Designing a minibinder against RimM

RimM is a bacterial ribosome maturation factor that helps assemble the small ribosomal subunit. The version here comes from Eubacteriales, and the site is a patchwork of strands, loops and short helical stretches, mostly in the second half of the chain.

Target sequence: MINDRIIIGKVIGAHGVRGEVKVFPITDNVRRFTKLKKCYLVTDNGTVKQEMSVKSSRVDRENALVTFEGCDDRDKALLLKGLLVAVDRDDAVKLPKGEFFIVDLIGLSVIDEKLGELGKIDDVYETGAGHHILSVKRKGKKDLQIPFLKTICIETDIEQGIMKVILPDGLYEIYE

Starting binder, 64 residues: DEEKFEIFKYYLKKEGFLKAYTFAKKNLSKEKFQEFLKYVPEVFEEDKKKNPQRKGQKAKFGDN

In silico complex, binder last:
Amino acid sequence: MINDRIIIGKVIGAHGVRGEVKVFPITDNVRRFTKLKKCYLVTDNGTVKQEMSVKSSRVDRENALVTFEGCDDRDKALLLKGLLVAVDRDDAVKLPKGEFFIVDLIGLSVIDEKLGELGKIDDVYETGAGHHILSVKRKGKKDLQIPFLKTICIETDIEQGIMKVILPDGLYEIYE
Amino acid sequence: DEEKFEIFKYYLKKEGFLKAYTFAKKNLSKEKFQEFLKYVPEVFEEDKKKNPQRKGQKAKFGDN
């Protein structure tokens, strides 16, 4: 299932007294915010609290300083602290082939060429080397971990909600 | 076995799952390997608590 909105940052505080909101970038570098015209402020569970028009934005070291329409003092800016900044998918950065938003991987049905349906991805772990491990929830069985490698995850179809895999010999048996 | 678990965690966190898997398969009994696998979610759970804003993060293939 394709998610309609992509998280690009988090409001971590206010800057100054004129309503600038300090935003920590999540999915892109901080310069993405200099092009931002519209966004949504959402809670951690994805509920949209408010659609926002961006009056202006600038970069301050590792963060963006964003002025929203109607947010003209520090008290108003502080009320937004903790909310996530999201954009419509069409406004999100285009990912190179072989890269995926983790939110798009969650919920995919994992199908092994020989074993059939294994379960659904419910989490993605990141290693210190920037590699990822898919956690696959299975009904009544131990969670299965699958390394996110091209030789194993041979097809990832976000729109159909399916990931096809070929597990290395012996891997599945350890989880039985 | 405590030393082997630290090596397993090191590979799991720093090198990737296949490296940890290969180490464990070569150096542990099946029963110990299965025991180590129970802790994989816990190994990463602390990172999730420190970075609850993982929504919107990207993943890419390890062998692109």

All structures and binding effects here come from computation, and none has been measured. Each round mutates the working design, meaning the best binder so far, and is judged against it.

1. Mutating lysine 13 to serine and phenylalanine 17 to valine gives a large predicted loss. The binder's Lys13 made a backbone hydrogen bond with the target's Gly128, while Phe17 lay against the target's Ile133, Gln145, Pro147 and Leu171. The variant cannot be placed reliably. Valine may be too small for that mostly greasy patch, though the two mutations cannot be separated.

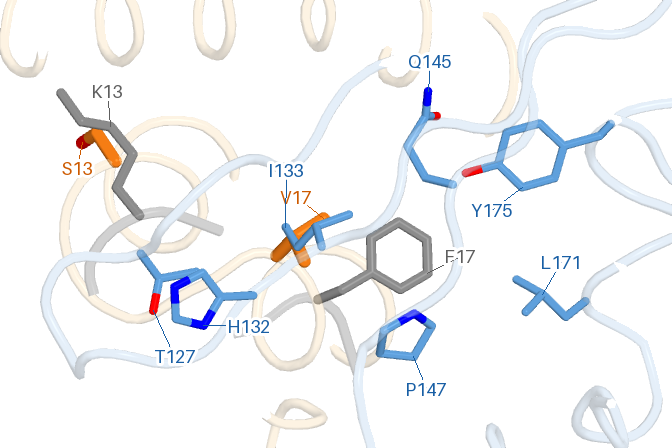
Phenylalanine 17 to valine and lysine 13 to serine, overlaid on the earlier pose near the target's Ile133, Pro147 and Leu171, with old side chains gray, new ones orange and target residues blue. Dashes in these pictures mark polar contacts in a single prediction; some don't hold up in repeat predictions, and the text doesn't count them.

2. With valine 40 to serine, phenylalanine 61 to valine and glycine 62 to serine, the binder scores far below the working design. Val40 touched the target's Gln145, Gly62 bonded to the backbone of its Phe148, and Phe61 nestled among its Phe100, Phe148, Leu149 and Cys153. No dependable pose emerges, perhaps because hydrophobic surface is stripped from two places at once.

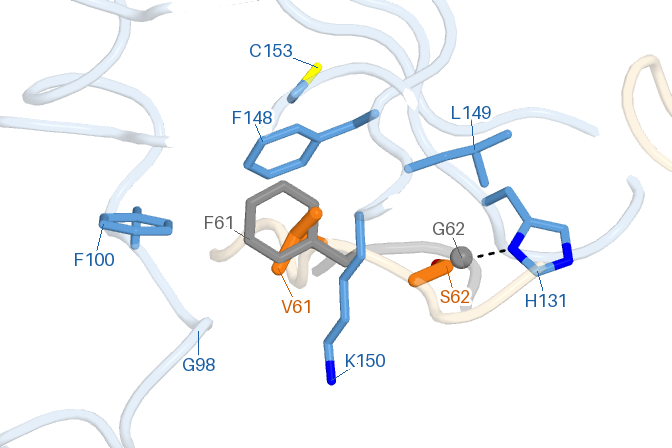
Phenylalanine 61 to valine and glycine 62 to serine, by the target's Phe100, Phe148 and Leu149.

3. Glutamate 15 to leucine, glycine 56 to serine and lysine 58 to glutamine leave predicted binding essentially unchanged. Position 15 stays at the fringe, and Ser56 adds a hydrogen bond to the target's Asp28. Gln58 keeps the lysine's packing on the target's Leu95 and Phe101 but loses a backbone bond to His132. Small gains and losses may cancel, and the starting design stays.

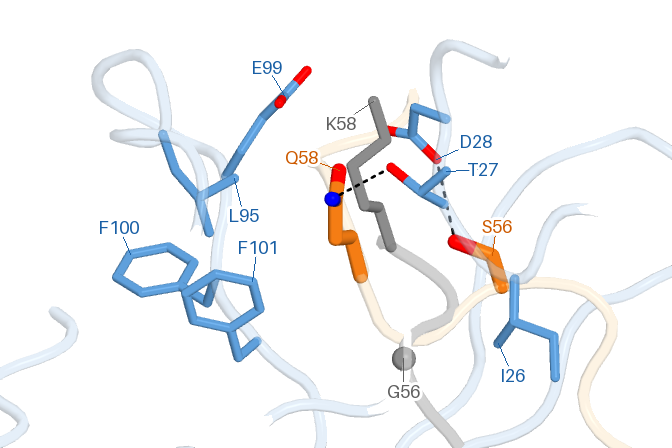
Lysine 58 to glutamine and glycine 56 to serine, with the target's Asp28, Leu95 and Phe101.

4. The pairing of phenylalanine 17 to leucine and valine 40 to alanine is predicted to diminish binding sharply. Both original side chains touched the target's Gln145, and the variant has no trustworthy pose. The replacements are still hydrophobic but smaller, so size or shape may matter here.

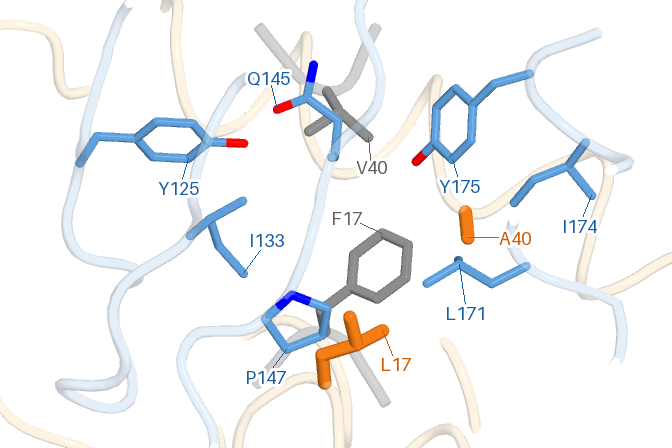
Phenylalanine 17 to leucine and valine 40 to alanine, near the target's Ile133, Gln145 and Pro147.

5. Changing leucine 12 to tyrosine and leucine 18 to arginine brings a large predicted loss. Leu12 only grazed the target, whereas Leu18 rested on its Pro147 and Leu149. The pose becomes uncertain. A charge would suit that nonpolar surface poorly, but the bulky tyrosine could also disturb the binder's fold.

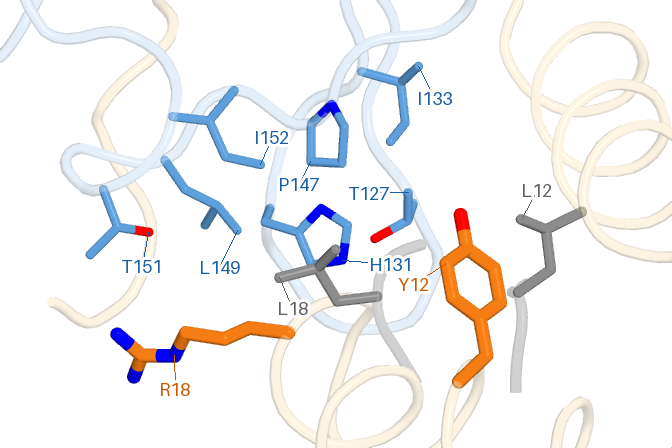
Leucine 18 to arginine and leucine 12 to tyrosine, beside the target's Ile133, Pro147 and Leu149.

6. Leucine 37 to phenylalanine, lysine 58 to valine and lysine 60 to leucine together score below the working design. Phe37 meets the target's Ile174 and Tyr175 just as leucine did, and the backbone bond to the target's His132 passes from position 58 to 60. The contacts offer no clear explanation, though losing positive charge beside the target's Glu99 might contribute.

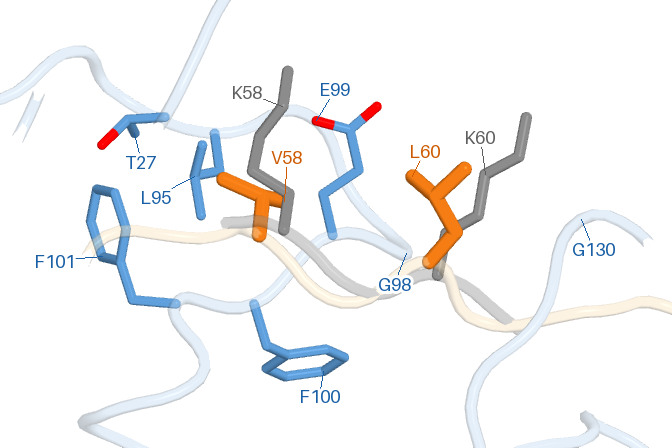
Lysine 58 to valine and lysine 60 to leucine, alongside the target's Leu95, Glu99 and Phe101.

7. Glutamate 15 to tyrosine plus lysine 30 to valine yields a predicted loss. Before and after, both positions merely brush the target, 15 near its His131 and 30 near its Ile174. These contacts don't account for the drop.

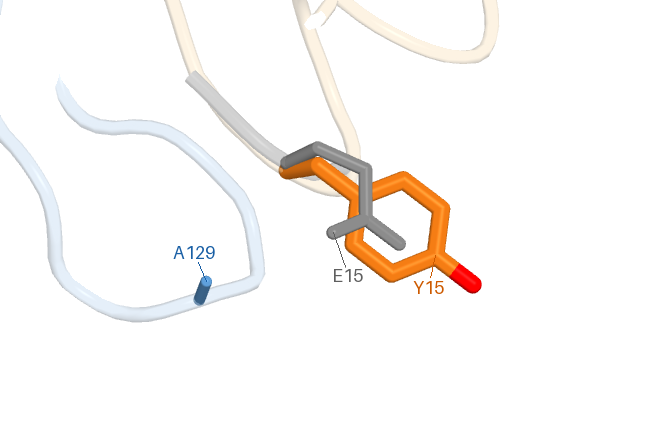
Glutamate 15 to tyrosine, next to the target's Ala129.

8. A variant with glutamate 15 to arginine, lysine 48 to phenylalanine and lysine 55 to phenylalanine scores far below the working design. Lys48 formed a salt bridge with the target's Asp123, and Lys55 hydrogen-bonded to the backbone of its Asp44. A phenylalanine side chain can do neither, which may be why no convincing pose is found.

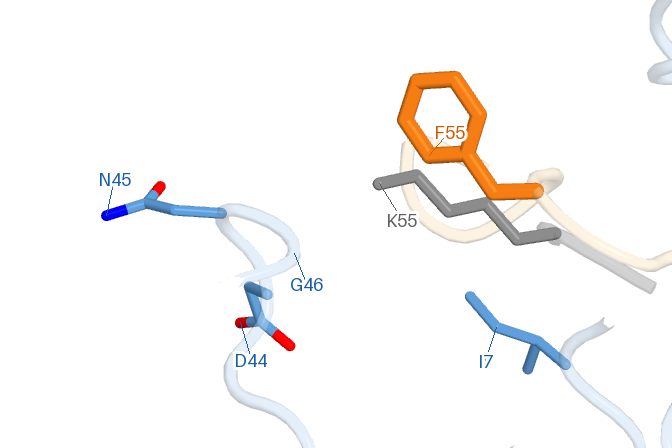
Lysine 55 to phenylalanine, near the target's Ile7, Asp44 and Asn45.

9. Glutamine 53 to asparagine, phenylalanine 61 to leucine and glycine 62 to serine are predicted to boost binding. Asn53 largely lets go of the target's Lys10 and Leu84. Leu61 gives up the target's Phe100 and Cys153 but keeps its packing on Phe148, Leu149 and Lys150 and its backbone bond to Gly98. Ser62 now bonds to the target's backbone at Lys150 as well as Phe148, and the binder's Arg54 gains a salt bridge with the target's Asp123. A better-seated tail may explain the gain, though no single mutation can be credited. All three enter the working design.

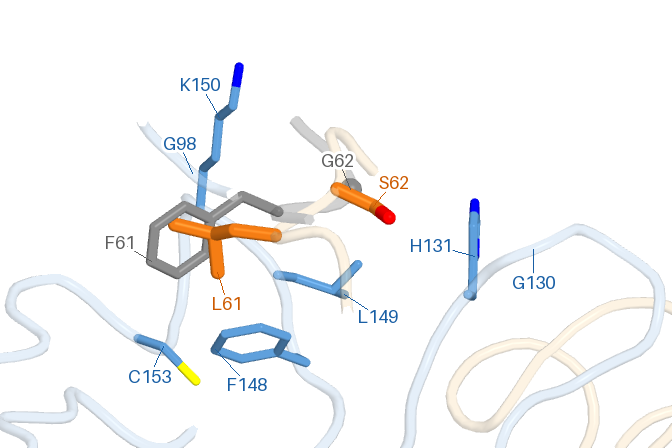
Phenylalanine 61 to leucine and glycine 62 to serine, among the target's Gly98, Phe148 and Lys150.

10. Mutating tyrosine 21 to phenylalanine and leucine 61 to tyrosine produces a predicted loss. Phe21 stays on the target's Leu171 and adds Gly170. Tyr61 reaches the target's Phe100 and hydrogen-bonds to Cys153 and Thr156, but leaves Leu149. The binder's Lys55 and Asp63 also lose packing, so the new bonds may come at a cost to the rest of the tail.

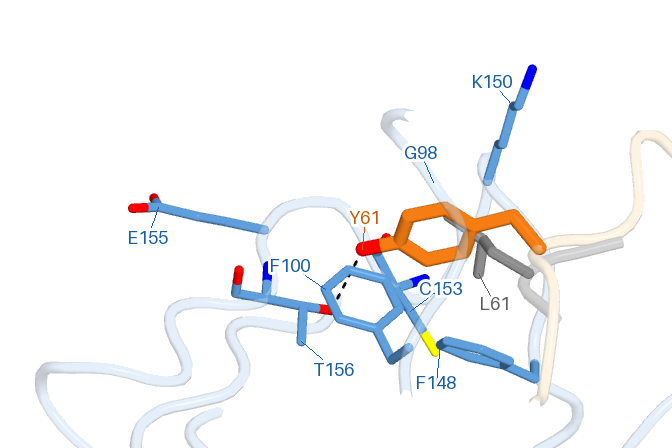
Leucine 61 to tyrosine, with the target's Phe100, Cys153 and Thr156.

11. The combination of phenylalanine 17 to valine, proline 52 to lysine and aspartate 63 to leucine is predicted to diminish binding greatly. The binder adopts a different pose, in which Val17 holds only the target's Pro147. Leu63 loses the aspartate's salt bridge to the target's Lys150 and takes up much the spot that Leu61 held, suggesting that the tail has slipped. Position 52 makes no lasting contact either way.

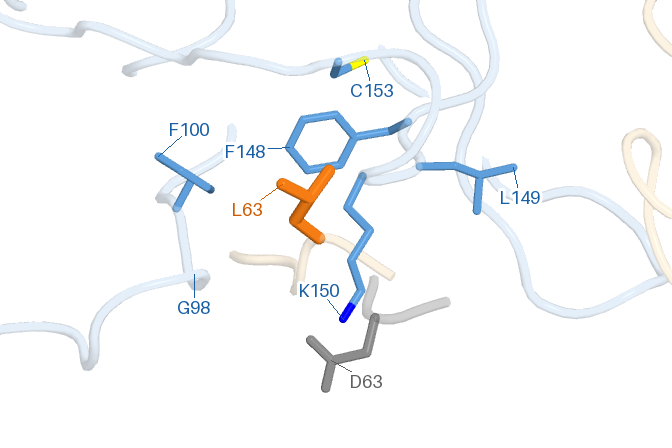
Aspartate 63 to leucine by the target's Gly98, Phe148 and Lys150, with the old binder overlaid on the new pose.

12. With glycine 16 to glutamine and glutamine 57 to leucine, the binder scores far below the working design. Leu57 keeps the backbone bond to the target's Ile102 and adds packing on its Ile7 and Ile26. But Gln16 finds no stable partner, the pose shifts, and Phe17 comes off the target's Ile133 and Gln145. Glycine allows unusual backbone angles, so replacing it may distort the turn before Phe17.

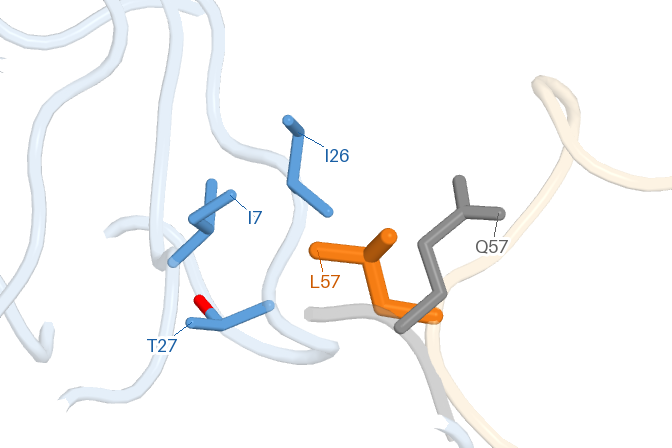
Glutamine 57 to leucine, near the target's Ile7, Ile26 and Thr27.

13. Phenylalanine 17 to valine with glutamine 57 to methionine makes for a large predicted loss. Met57 reaches the target's Ile7 and Ile26, as leucine did. Val17 retains the target's Ile133 and Pro147 but not Gln145 or Leu171. The missing ring is a plausible cause, although both hydrophobic replacements at 57 have now appeared in poor variants too.

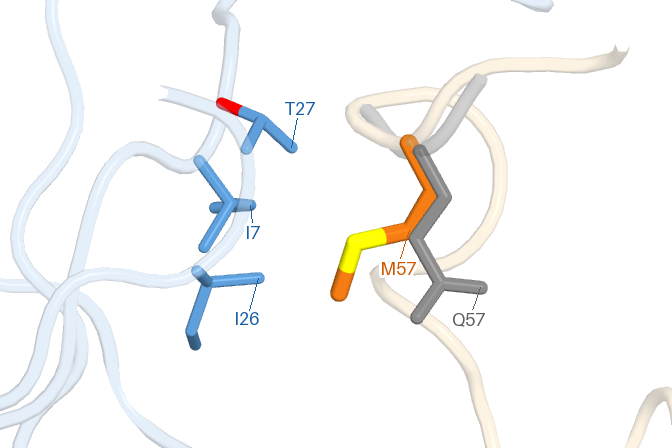
Glutamine 57 to methionine, beside the target's Ile7, Ile26 and Thr27.

14. Glutamate 15 to asparagine, lysine 55 to tyrosine and lysine 60 to threonine are predicted to diminish binding severely. Glu15 was peripheral, but Lys55 lay on the target's Ile102 and bonded to the backbone of Val103, while Lys60 lay along its Glu99. The variant has no reliable pose. As in round 8, an aromatic ring at 55 may fit poorly.

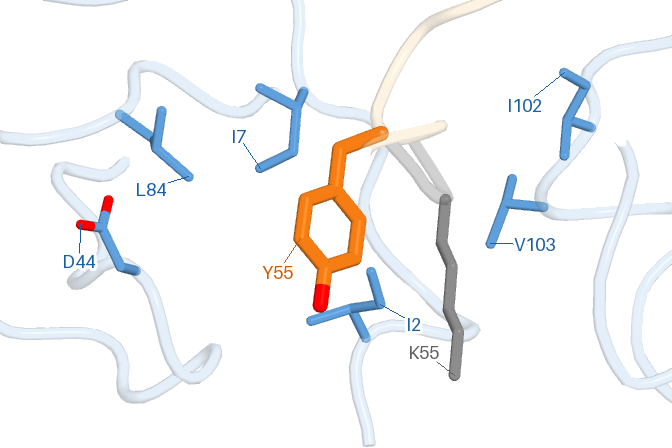
Lysine 55 to tyrosine, with the target's Asp44, Ile102 and Val103.

15. After leucine 12 to alanine and leucine 37 to methionine, the binder scores far below the working design. Ala12 loses the leucine's light touch on the target, and Met37 trades the target's Tyr175 for Leu171 while keeping Ile174. The pose shifts, taking Phe17 off the target's Gln145 and Leu171. The leucines may help position the binder's helices.

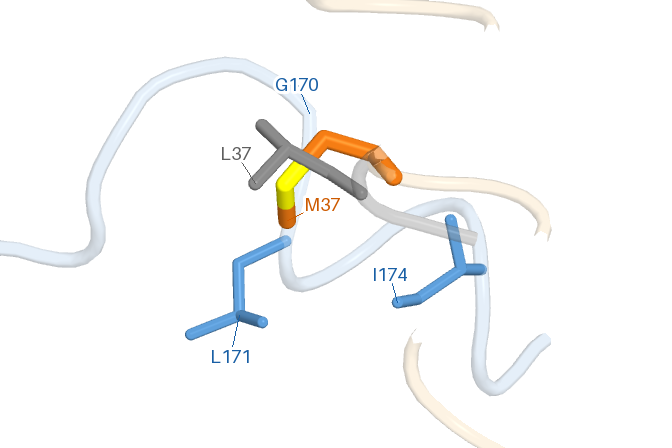
Leucine 37 to methionine by the target's Gly170, Leu171 and Ile174, with the old binder overlaid on the new pose.

16. Lysine 48 to arginine and aspartate 63 to serine deliver a predicted gain. Arg48 preserves the salt bridge to the target's Asp123 and also packs on its Tyr125, as arginine's flat charged group is well shaped to do. Ser63 gives up the salt bridge to the target's Lys150. The pose shifts, and Phe17 exchanges the target's Ile133 and Gln145 for Leu149, Ile152 and a backbone bond to His131. Either mutation could be responsible, and both are carried forward.

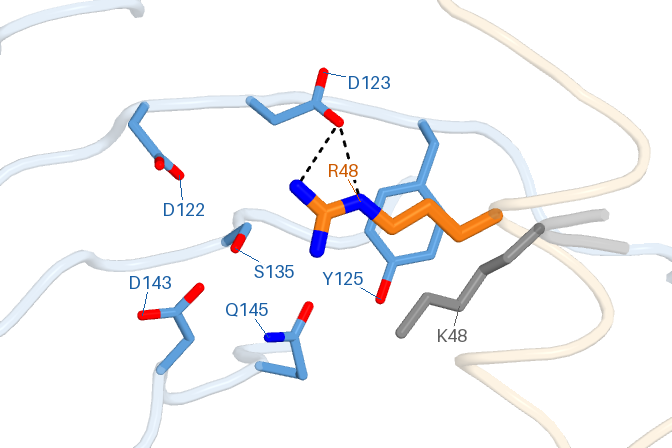
Lysine 48 to arginine near the target's Asp123 and Tyr125, with the old binder overlaid on the new pose.

17. Changing phenylalanine 17 to methionine, leucine 37 to tryptophan and lysine 60 to alanine gives a large predicted loss. In a shifted pose, Met17 keeps the target's Pro147 but leaves Leu149, Ile152, Pro168 and Leu171 for Ile133 and Gln145. Trp37 moves from the target's Gly170 onto Leu171, Ile174 and Tyr175, while Ala60 only skims Glu99. The binder's Lys25 also loses its salt bridge to the target's Asp169. The tryptophan's new contacts apparently cannot make up for all this.

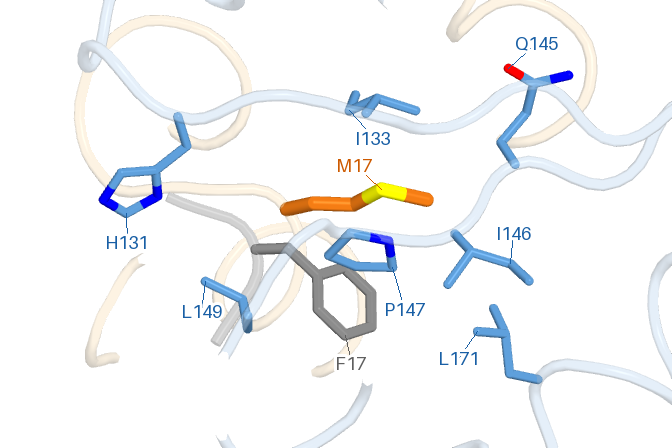
Phenylalanine 17 to methionine, among the target's Ile133, Pro147 and Leu171.

The best design is the one from round 16, which adds Arg48, Asn53, Leu61, Ser62 and Ser63 to the original. It scores far above the start, and its interface is predicted with confidence.

Final binder: DEEKFEIFKYYLKKEGFLKAYTFAKKNLSKEKFQEFLKYVPEVFEEDRKKNPNRKGQKAKLSSN

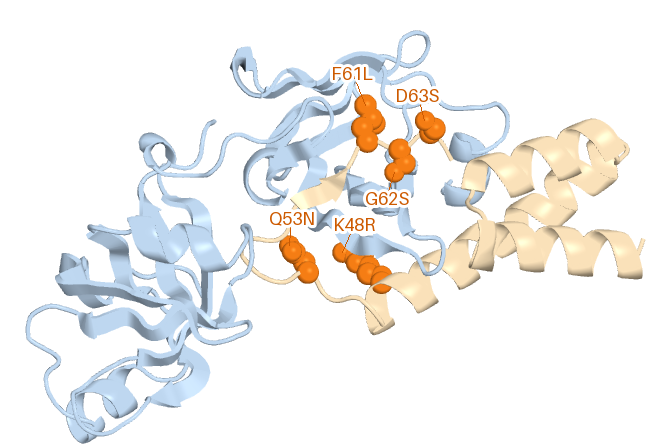
The final complex, with the target pale blue, the binder pale orange and side chains that differ from the start as orange spheres.

So what does RimM want? Mutations always came in groups, so the lessons are inferences. The predictions favor phenylalanine at binder position 17, against the hydrophobic patch around the target's Pro147, Leu149 and Leu171. Every variant replacing it showed a large predicted loss. Around it, they favor keeping the binder's Tyr21, Leu37, Val40 and Phe44, which cover the target's Pro168, Gly170, Ile174 and Ile133, respectively. Position 48 seems to need a positive side chain facing the target's Asp123, with arginine also reaching Tyr125.

The binder's tail supplies the other anchor, through backbone bonds from positions 57, 59 and 61 to the target's Ile102, Phe100 and Gly98. Here the predictions favor leucine at 61, serine at 62 and the lysines at 55 and 60. They argue against shrinking the hydrophobic anchors drastically, putting a charge at 18, replacing Gly16, or placing aromatic rings at 48 and 55. Extra hydrophobic contacts at 37 and 57 came only in variants with weaker predicted binding, so a new contact is worth judging by what happens to the whole interface.